# Shaping a minibinder against ribosomal protein bS16

The target is bS16, a protein of the small subunit of the bacterial ribosome. Its binding site spans strands, loops and a helix, with many arginines and lysines surrounding a few nonpolar patches.

Target sequence: MMLAIRLMRMGAKKRPSYRIVVKEKLSKRDGACLENLGFYNPTRNPAELRLDGERAQYWLERGAQPTETVRRLIKVNQKTQAHEATDAAAADETITPASA

Starting minibinder, 83 residues: SPASEAEQRRYEKDAEKHYEVVEAVVERAFKEGLGLSEKELKAKALRVFKERGIPFSKKYELVVDAHVEGLADEAEDELLAAQ

Backbone model:
């Protein structure tokens, strides 16, 4: 069984948005969706991306094959999350030093 | 500010033109039974952008990729439903 991570077009005409979903690679567009990982709204400036990176990684480790577009979205999301983690670590550095 | 507003309108206008071209390219390719891959559909759309003088740059590449994937998937589903 081959799984894919791909886009499902939603939204208004000429202003599409996309869900990022996991489903069986050979199923029809309206076939069973195993999980919704988030969304991508490319027609706004800036574009909106929300992607559950942990769930995406879970499915990737189980052999789900992302489309080229989804692969790029995962990379964009990873860069955003790495930046946020760096900011959080910097803030966390101000938490105690306890007992000196 | 007027400059920020003008930049947003230009972005949205260009993005709308990109979507319209991709939609037409995909619709025609499936109607004519061309059997084109997503890469081939994108290449056709890029040629139309150039022919019509529609601005296109690297910042729109992911946007256009998403449109090609989504519209081709819908066209395939509609074709199969009509069988």
């Amino acid at each position: 069984m081959m799984l894919a991570i791909r886009l499902m077009r939603m939204g208004a005409k000429k202003r599409p948005s996309y869900r990022i979903v996991v489903k069986e690679k050979l199923s029809k567009r309206d076939g069973a969706c195993l999980e919704n990982l988030g969304f991508y709204n490319p027609t706004r400036n800036p574009a909106e991306l929300r992607l559950d990176g942990e769930r995406a990684q879970y499915w990737l480790e189980r052999g789900a094959q992302p489309t080229e577009t989804v692969r790029r979205l995962i990379k964009v999301n990873q860069k955003t999350q790495a930046h946020e983690a760096t900011d959080a670590a910097a803030a966390d550095e101000t938490i105690t030093p306890a007992s000196a | 500010s007027p400059a920020s507003e003008a930049e947003q309108r230009r972005y949205e206008k260009d993005a709308e033109k990109h979507y319209e071209v991709v939609e037409a390219v995909v619709e025609r390719a499936f109607k004519e039974g061309l059997g084109l891959s997503e890469k081939e559909l994108k290449a056709k759309a890029l040629r139309v952008f150039k022919e019509r003088g529609i601005p296109f740059s690297k910042k729109y590449e992911l946007v256009v990729d998403a449109h090609v994937e989504g519209l081709a998937d819908e066209a395939e589903d509609e074709l199969l439903a009509a069988q």

All structures and binding effects here come from computed models, not from measurement.

The binder's first helix lies along the target loops around K14 and R44. Its third helix crosses target L7, Y18 and Y40 and reaches the helix bearing R72. Each mutant is made from the baseline, the best design so far, and compared with it. Mutations always name binder residues.

## The polar site around target L7 and T67

E69M+D73P probably brings a large loss in affinity. Binder E69 hydrogen-bonds to the target's L7 backbone and to T67 and T69, whereas methionine only rests against T67. Binder position 73 trades target R29 for R6, and proline may also distort the third helix. Either mutation could be responsible, and neither is kept.

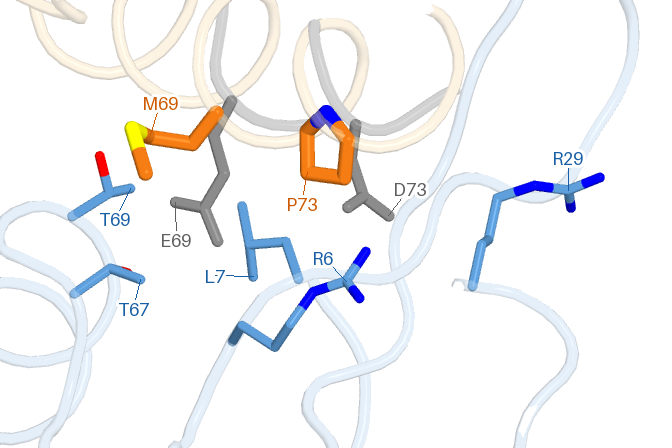
E69M+D73P, with old side chains in gray, new ones in orange, and target R6, L7, R29, T67 and T69 in blue. Dashes in these pictures mark polar contacts in a single prediction; the description keeps to bonds found in a majority of the models.

If E16L+E69Q is tested, it should come out about level with the baseline. Binder L16 touches target K14 as the glutamate does. Binder Q69 loses the hydrogen bond to target T69 but keeps those to L7 and T67, which suggests that hydrogen bonding matters more here than charge. The baseline stays.

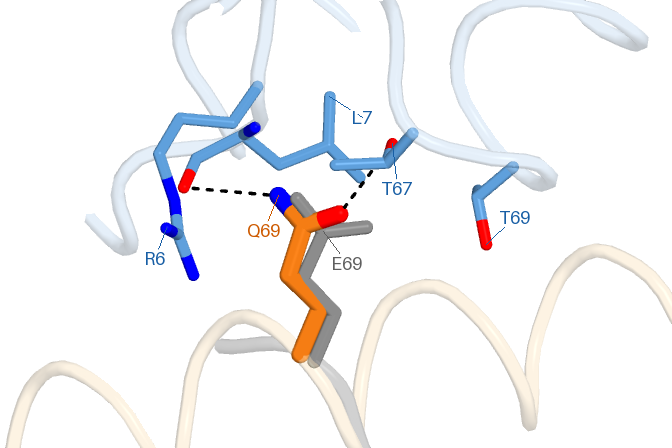
E69Q beside target R6, L7, T67 and T69.

## The target loops and neighboring Y18

The model suggests that A15M+E20D leaves affinity higher than before. Binder A15 has no steady partner, while the longer methionine reaches target T43. Binder D20 preserves the salt bridge to target K14 and also lies against that lysine. Elsewhere, binder Q8 gains a hydrogen bond to the target's T43 backbone. This mutant alone cannot divide the credit, and both mutations enter the baseline.

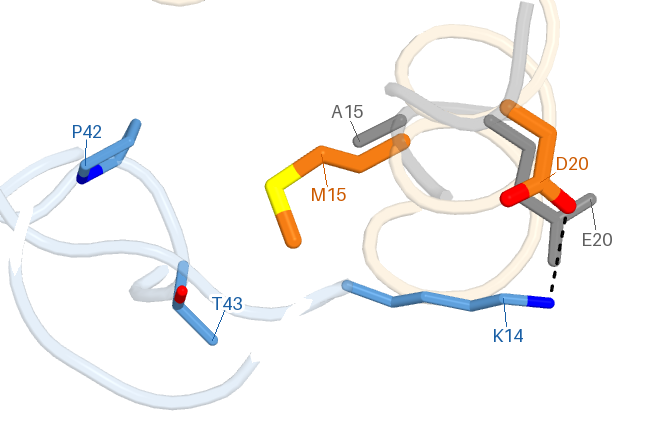
A15M+E20D with target K14, P42 and T43.

H67Q is predicted to make the binder hold its target better. The histidine touches target P16 and hydrogen-bonds to Y18, while glutamine only grazes Y18, so the local contacts do not explain the gain. Hydrogen bonds do appear between binder Y11 and the target's R44 backbone, and between the binder's V63 backbone and target Y40. Removing the ring may let the helices settle differently. H67Q is carried forward.

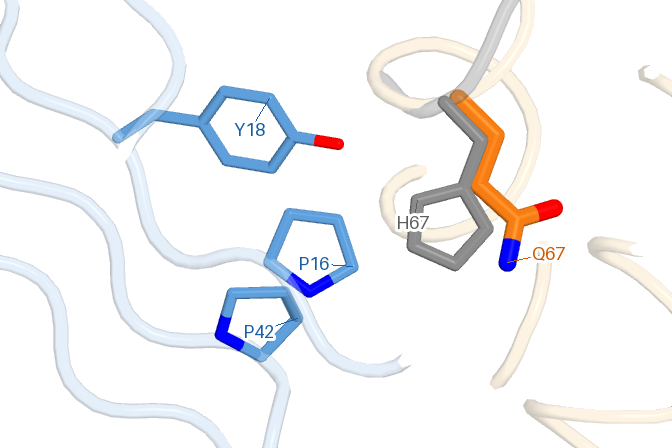
H67Q near target P16, Y18 and P42.

For Y19W+A66Y, the forecast is a large impairment. Binder Y19 hydrogen-bonds to target R9 and the K13 backbone; tryptophan covers the same area without those bonds. Binder A66 sits against target Y18 and Y40, and tyrosine extends to T69 and L73, while binder L62 loses contact with target L73. Lost polar bonds, crowding or both could account for the result, and the pair is dropped.

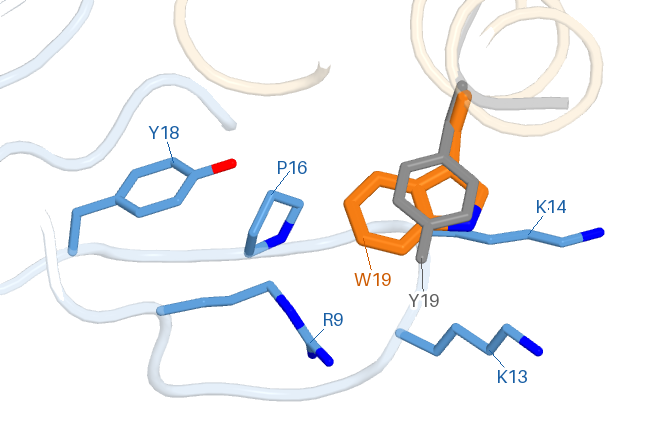
Y19W among target R9, K13, K14, P16 and Y18.

## Along the binder's third helix

Binding after E61D+D73N is predicted to be stronger. Binder E61 hardly meets target R72, but the shorter aspartate forms a salt bridge with it. At binder position 73, asparagine gives up a salt bridge to target R6, stays against that residue and hydrogen-bonds to the L7 backbone. Binder D77 now pairs with target R6, so the arginine still has an acidic partner. Both mutations join the baseline, their separate shares unknown.

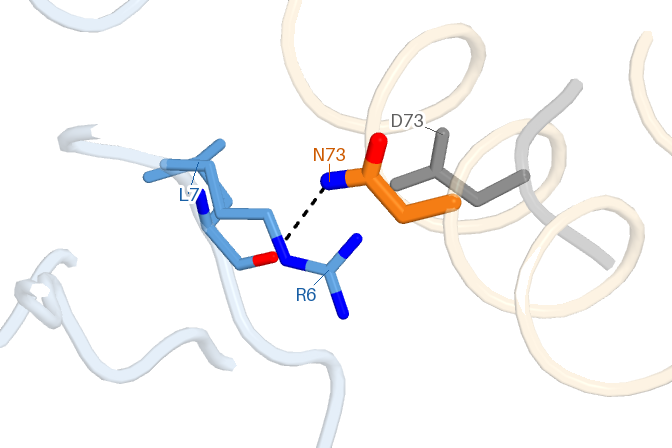
D73N with target R6 and L7.

My read on M15R+E69M is a probable large drop in affinity. The new binder arginine hydrogen-bonds to the backbone of target P42 and T43, but brings its positive charge close to the target's own R15. Binder M69 touches target L7 and Y18 and makes none of the glutamate's hydrogen bonds. Charge repulsion and unpartnered polar groups are both plausible costs, and the mutant is set aside.

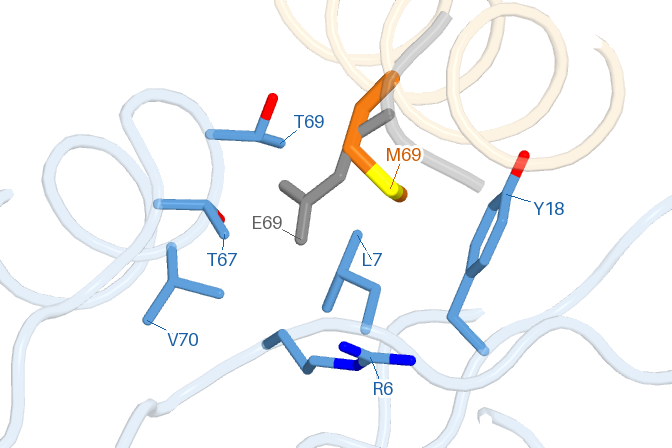
E69M amid target R6, L7, Y18, T67, T69 and V70.

V63R is expected to come out behind the baseline. Valine and arginine both lean on target P42, but in the mutant binder Y11 loses that proline, and binder N73 and D77 lose target R6. A long, positive side chain may suit this spot less well than a compact nonpolar one, shifting the binder enough to disturb distant contacts. Valine stays.

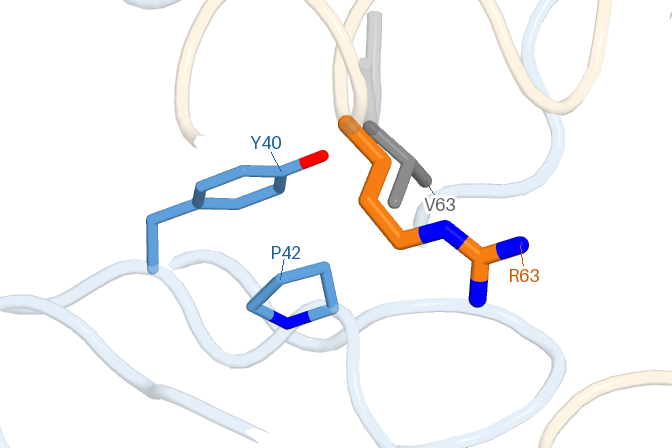
V63R next to target Y40 and P42.

## The N45 loop and the binder's ends

In the model, A3L leaves affinity about where it was. Both side chains touch target N45, although the mutant lacks the backbone-to-backbone hydrogen bond there, and binder Y11 loses close contact with target P42 and T43. These peripheral losses apparently cost little, and the extra bulk offers no net gain. Alanine remains.

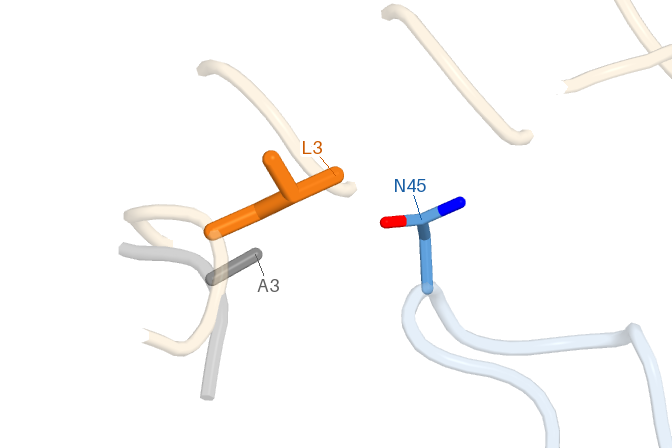
A3L beside target N45.

Q8N+E69I is predicted to make binding far worse. Binder Q8 hydrogen-bonds to the backbone of target T43 and N45, whereas the shorter asparagine bonds only to N45, and binder A3 loses its hold on that residue. Binder I69 retains contact with target L7, but its side chain cannot hydrogen-bond. With separate regions disturbed together, neither mutation takes sole blame, and neither is retained.

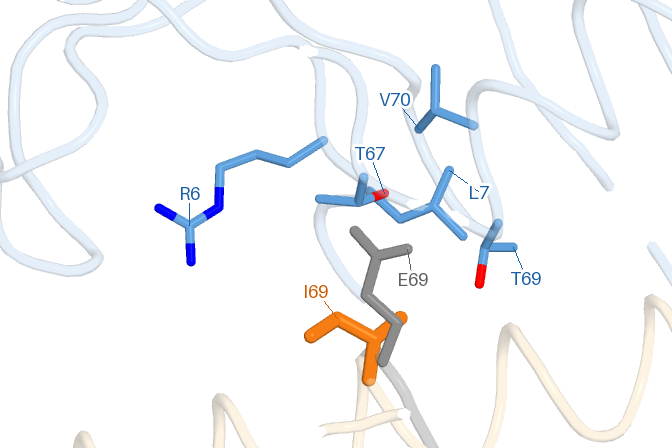
E69I with target R6, L7, T67, T69 and V70.

S1Y+A81L is a probable impairment. Binder position 1 only brushes target P46 as either serine or tyrosine. Binder A81 has no stable contact, and leucine merely skims target K28 and D30. These faint contacts do not explain the loss. The baseline is unchanged.

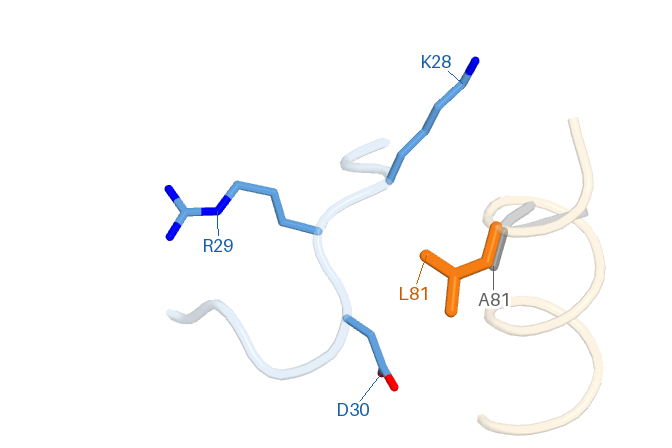
A81L near target K28, R29 and D30.

## The patch between target Y40 and L73

Computed binding after L62E+L80K is far weaker. Binder L62 nestles against target Y40, R72 and L73, while glutamate makes only glancing contacts and no salt bridge, despite the nearby arginine. Binder position 80 goes from a faint touch on target K25 to no steady partner. Lost nonpolar packing at position 62 is the likelier cause, though it is not isolated. Both mutations are discarded.

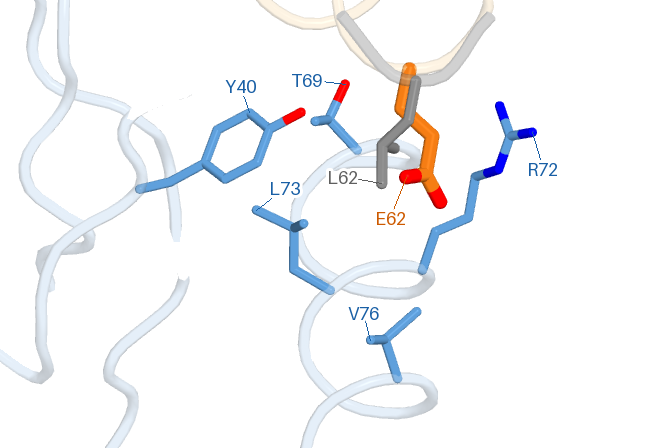
L62E facing target Y40, T69, R72, L73 and V76.

L62Y+E69Y probably costs a great deal of affinity. Binder Y62 keeps the leucine's partners and reaches further, even hydrogen-bonding to D92 in the target's tail. Binder Y69 keeps the bond to the target's L7 backbone but loses those to T67 and T69. The rings may be too bulky, or the threonine bonds too valuable; a wider footprint does not guarantee a better prediction. The baseline holds.

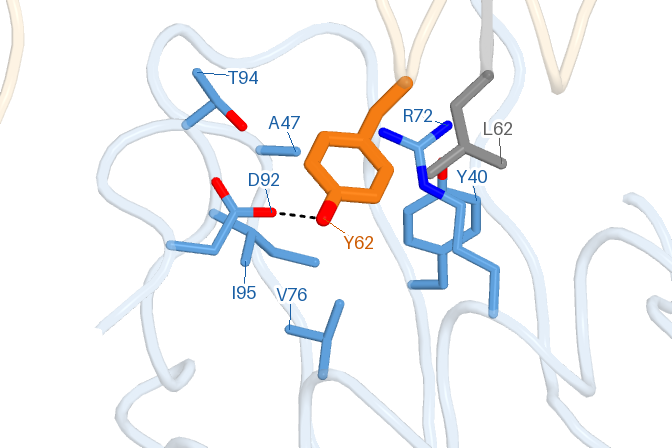
L62Y with target Y40, A47, R72, V76, D92, T94 and I95.

## Salt bridges to target K14, R9 and R6

If tested, D20E should finish roughly level with the baseline. This return to the starting residue keeps both the contact and the salt bridge with target K14, so either acid seems to serve. By inference, A15M is the likelier source of the earlier gain from A15M+E20D. Aspartate is retained.

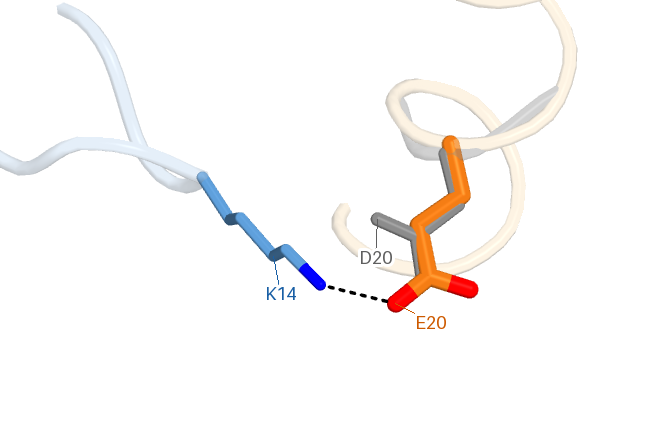
D20E beside target K14.

The model suggests that A3I+E74D leaves affinity essentially unchanged. Binder I3, like leucine, touches target N45 without the backbone hydrogen bond. Binder D74 lies less snugly against target R9 than glutamate does but preserves the salt bridge, so length may matter little there. Neither mutation is adopted.

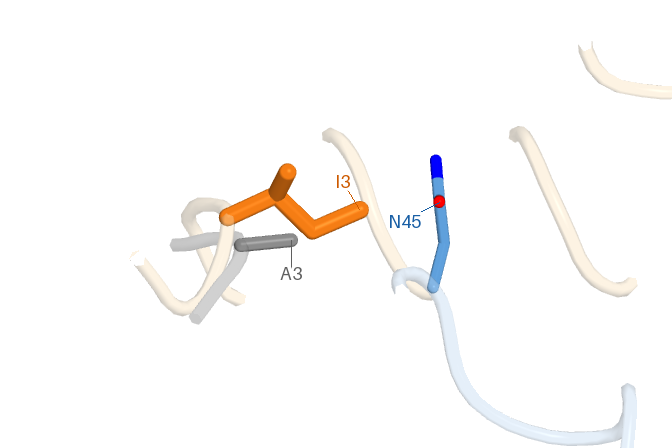
A3I next to target N45.

With D77W, the binder is expected to bind much as before. The salt bridge to target R6 gives way to tryptophan contacts with K28 and R29, while binder N73 switches its hydrogen bond from target L7 to R6. Gains and losses appear to cancel, and the baseline stands.

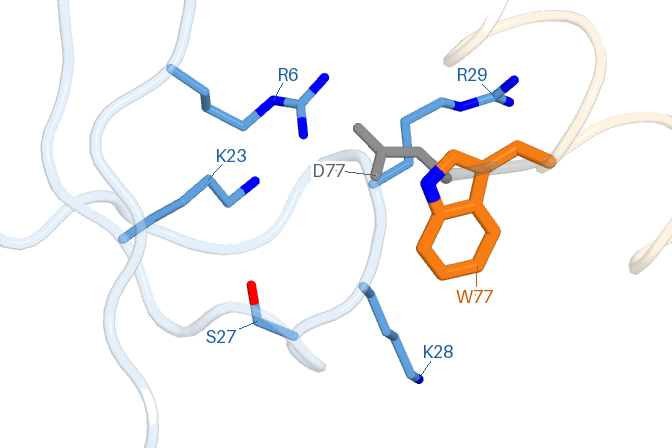
D77W with target R6, K23, S27, K28 and R29.

## The whole interface

The best design carries A15M+E20D+E61D+H67Q+D73N. It is predicted to bind far better than the start, and its interface is modelled with confidence.

Final sequence: SPASEAEQRRYEKDMEKHYDVVEAVVERAFKEGLGLSEKELKAKALRVFKERGIPFSKKYDLVVDAQVEGLANEAEDELLAAQ

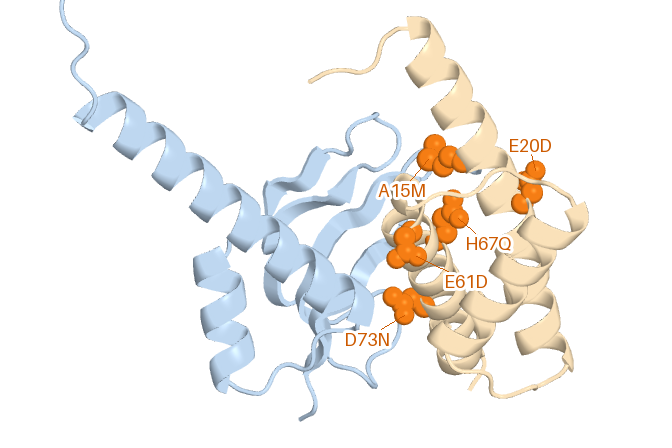
The final complex, with the target in pale blue, the binder in pale orange and side chains that differ from the start as orange spheres.

The predictions favor a binder that hydrogen-bonds to target L7 and T67 from position 69, using glutamate or apparently glutamine. Every mutant with methionine, isoleucine or tyrosine there fares far worse, although each carries another mutation. Nearby, they favor modest nonpolar side chains: binder L62, V63 and A66 against target Y18, Y40, P42 and L73. Glutamine is preferred to histidine at binder position 67.

On the first helix, the favored design uses Q8, Y11 and Y19 to bond to the backbone of the target's loops, with M15 resting on target T43. Acids at binder positions 12, 16, 20, 61, 65 and 74 meet the target's positive charges, and binder N73 adds a bond to the target's L7 backbone. Binder positions 3 and 77 tolerate the changes tried.

The predictions argue against arginine at binder position 63. Less certainly, since the evidence comes from paired mutations, they also discourage arginine at 15, an acid at 62, proline at 73, a shorter amide at 8, and added bulk at 19, 62, 66 or the chain's ends.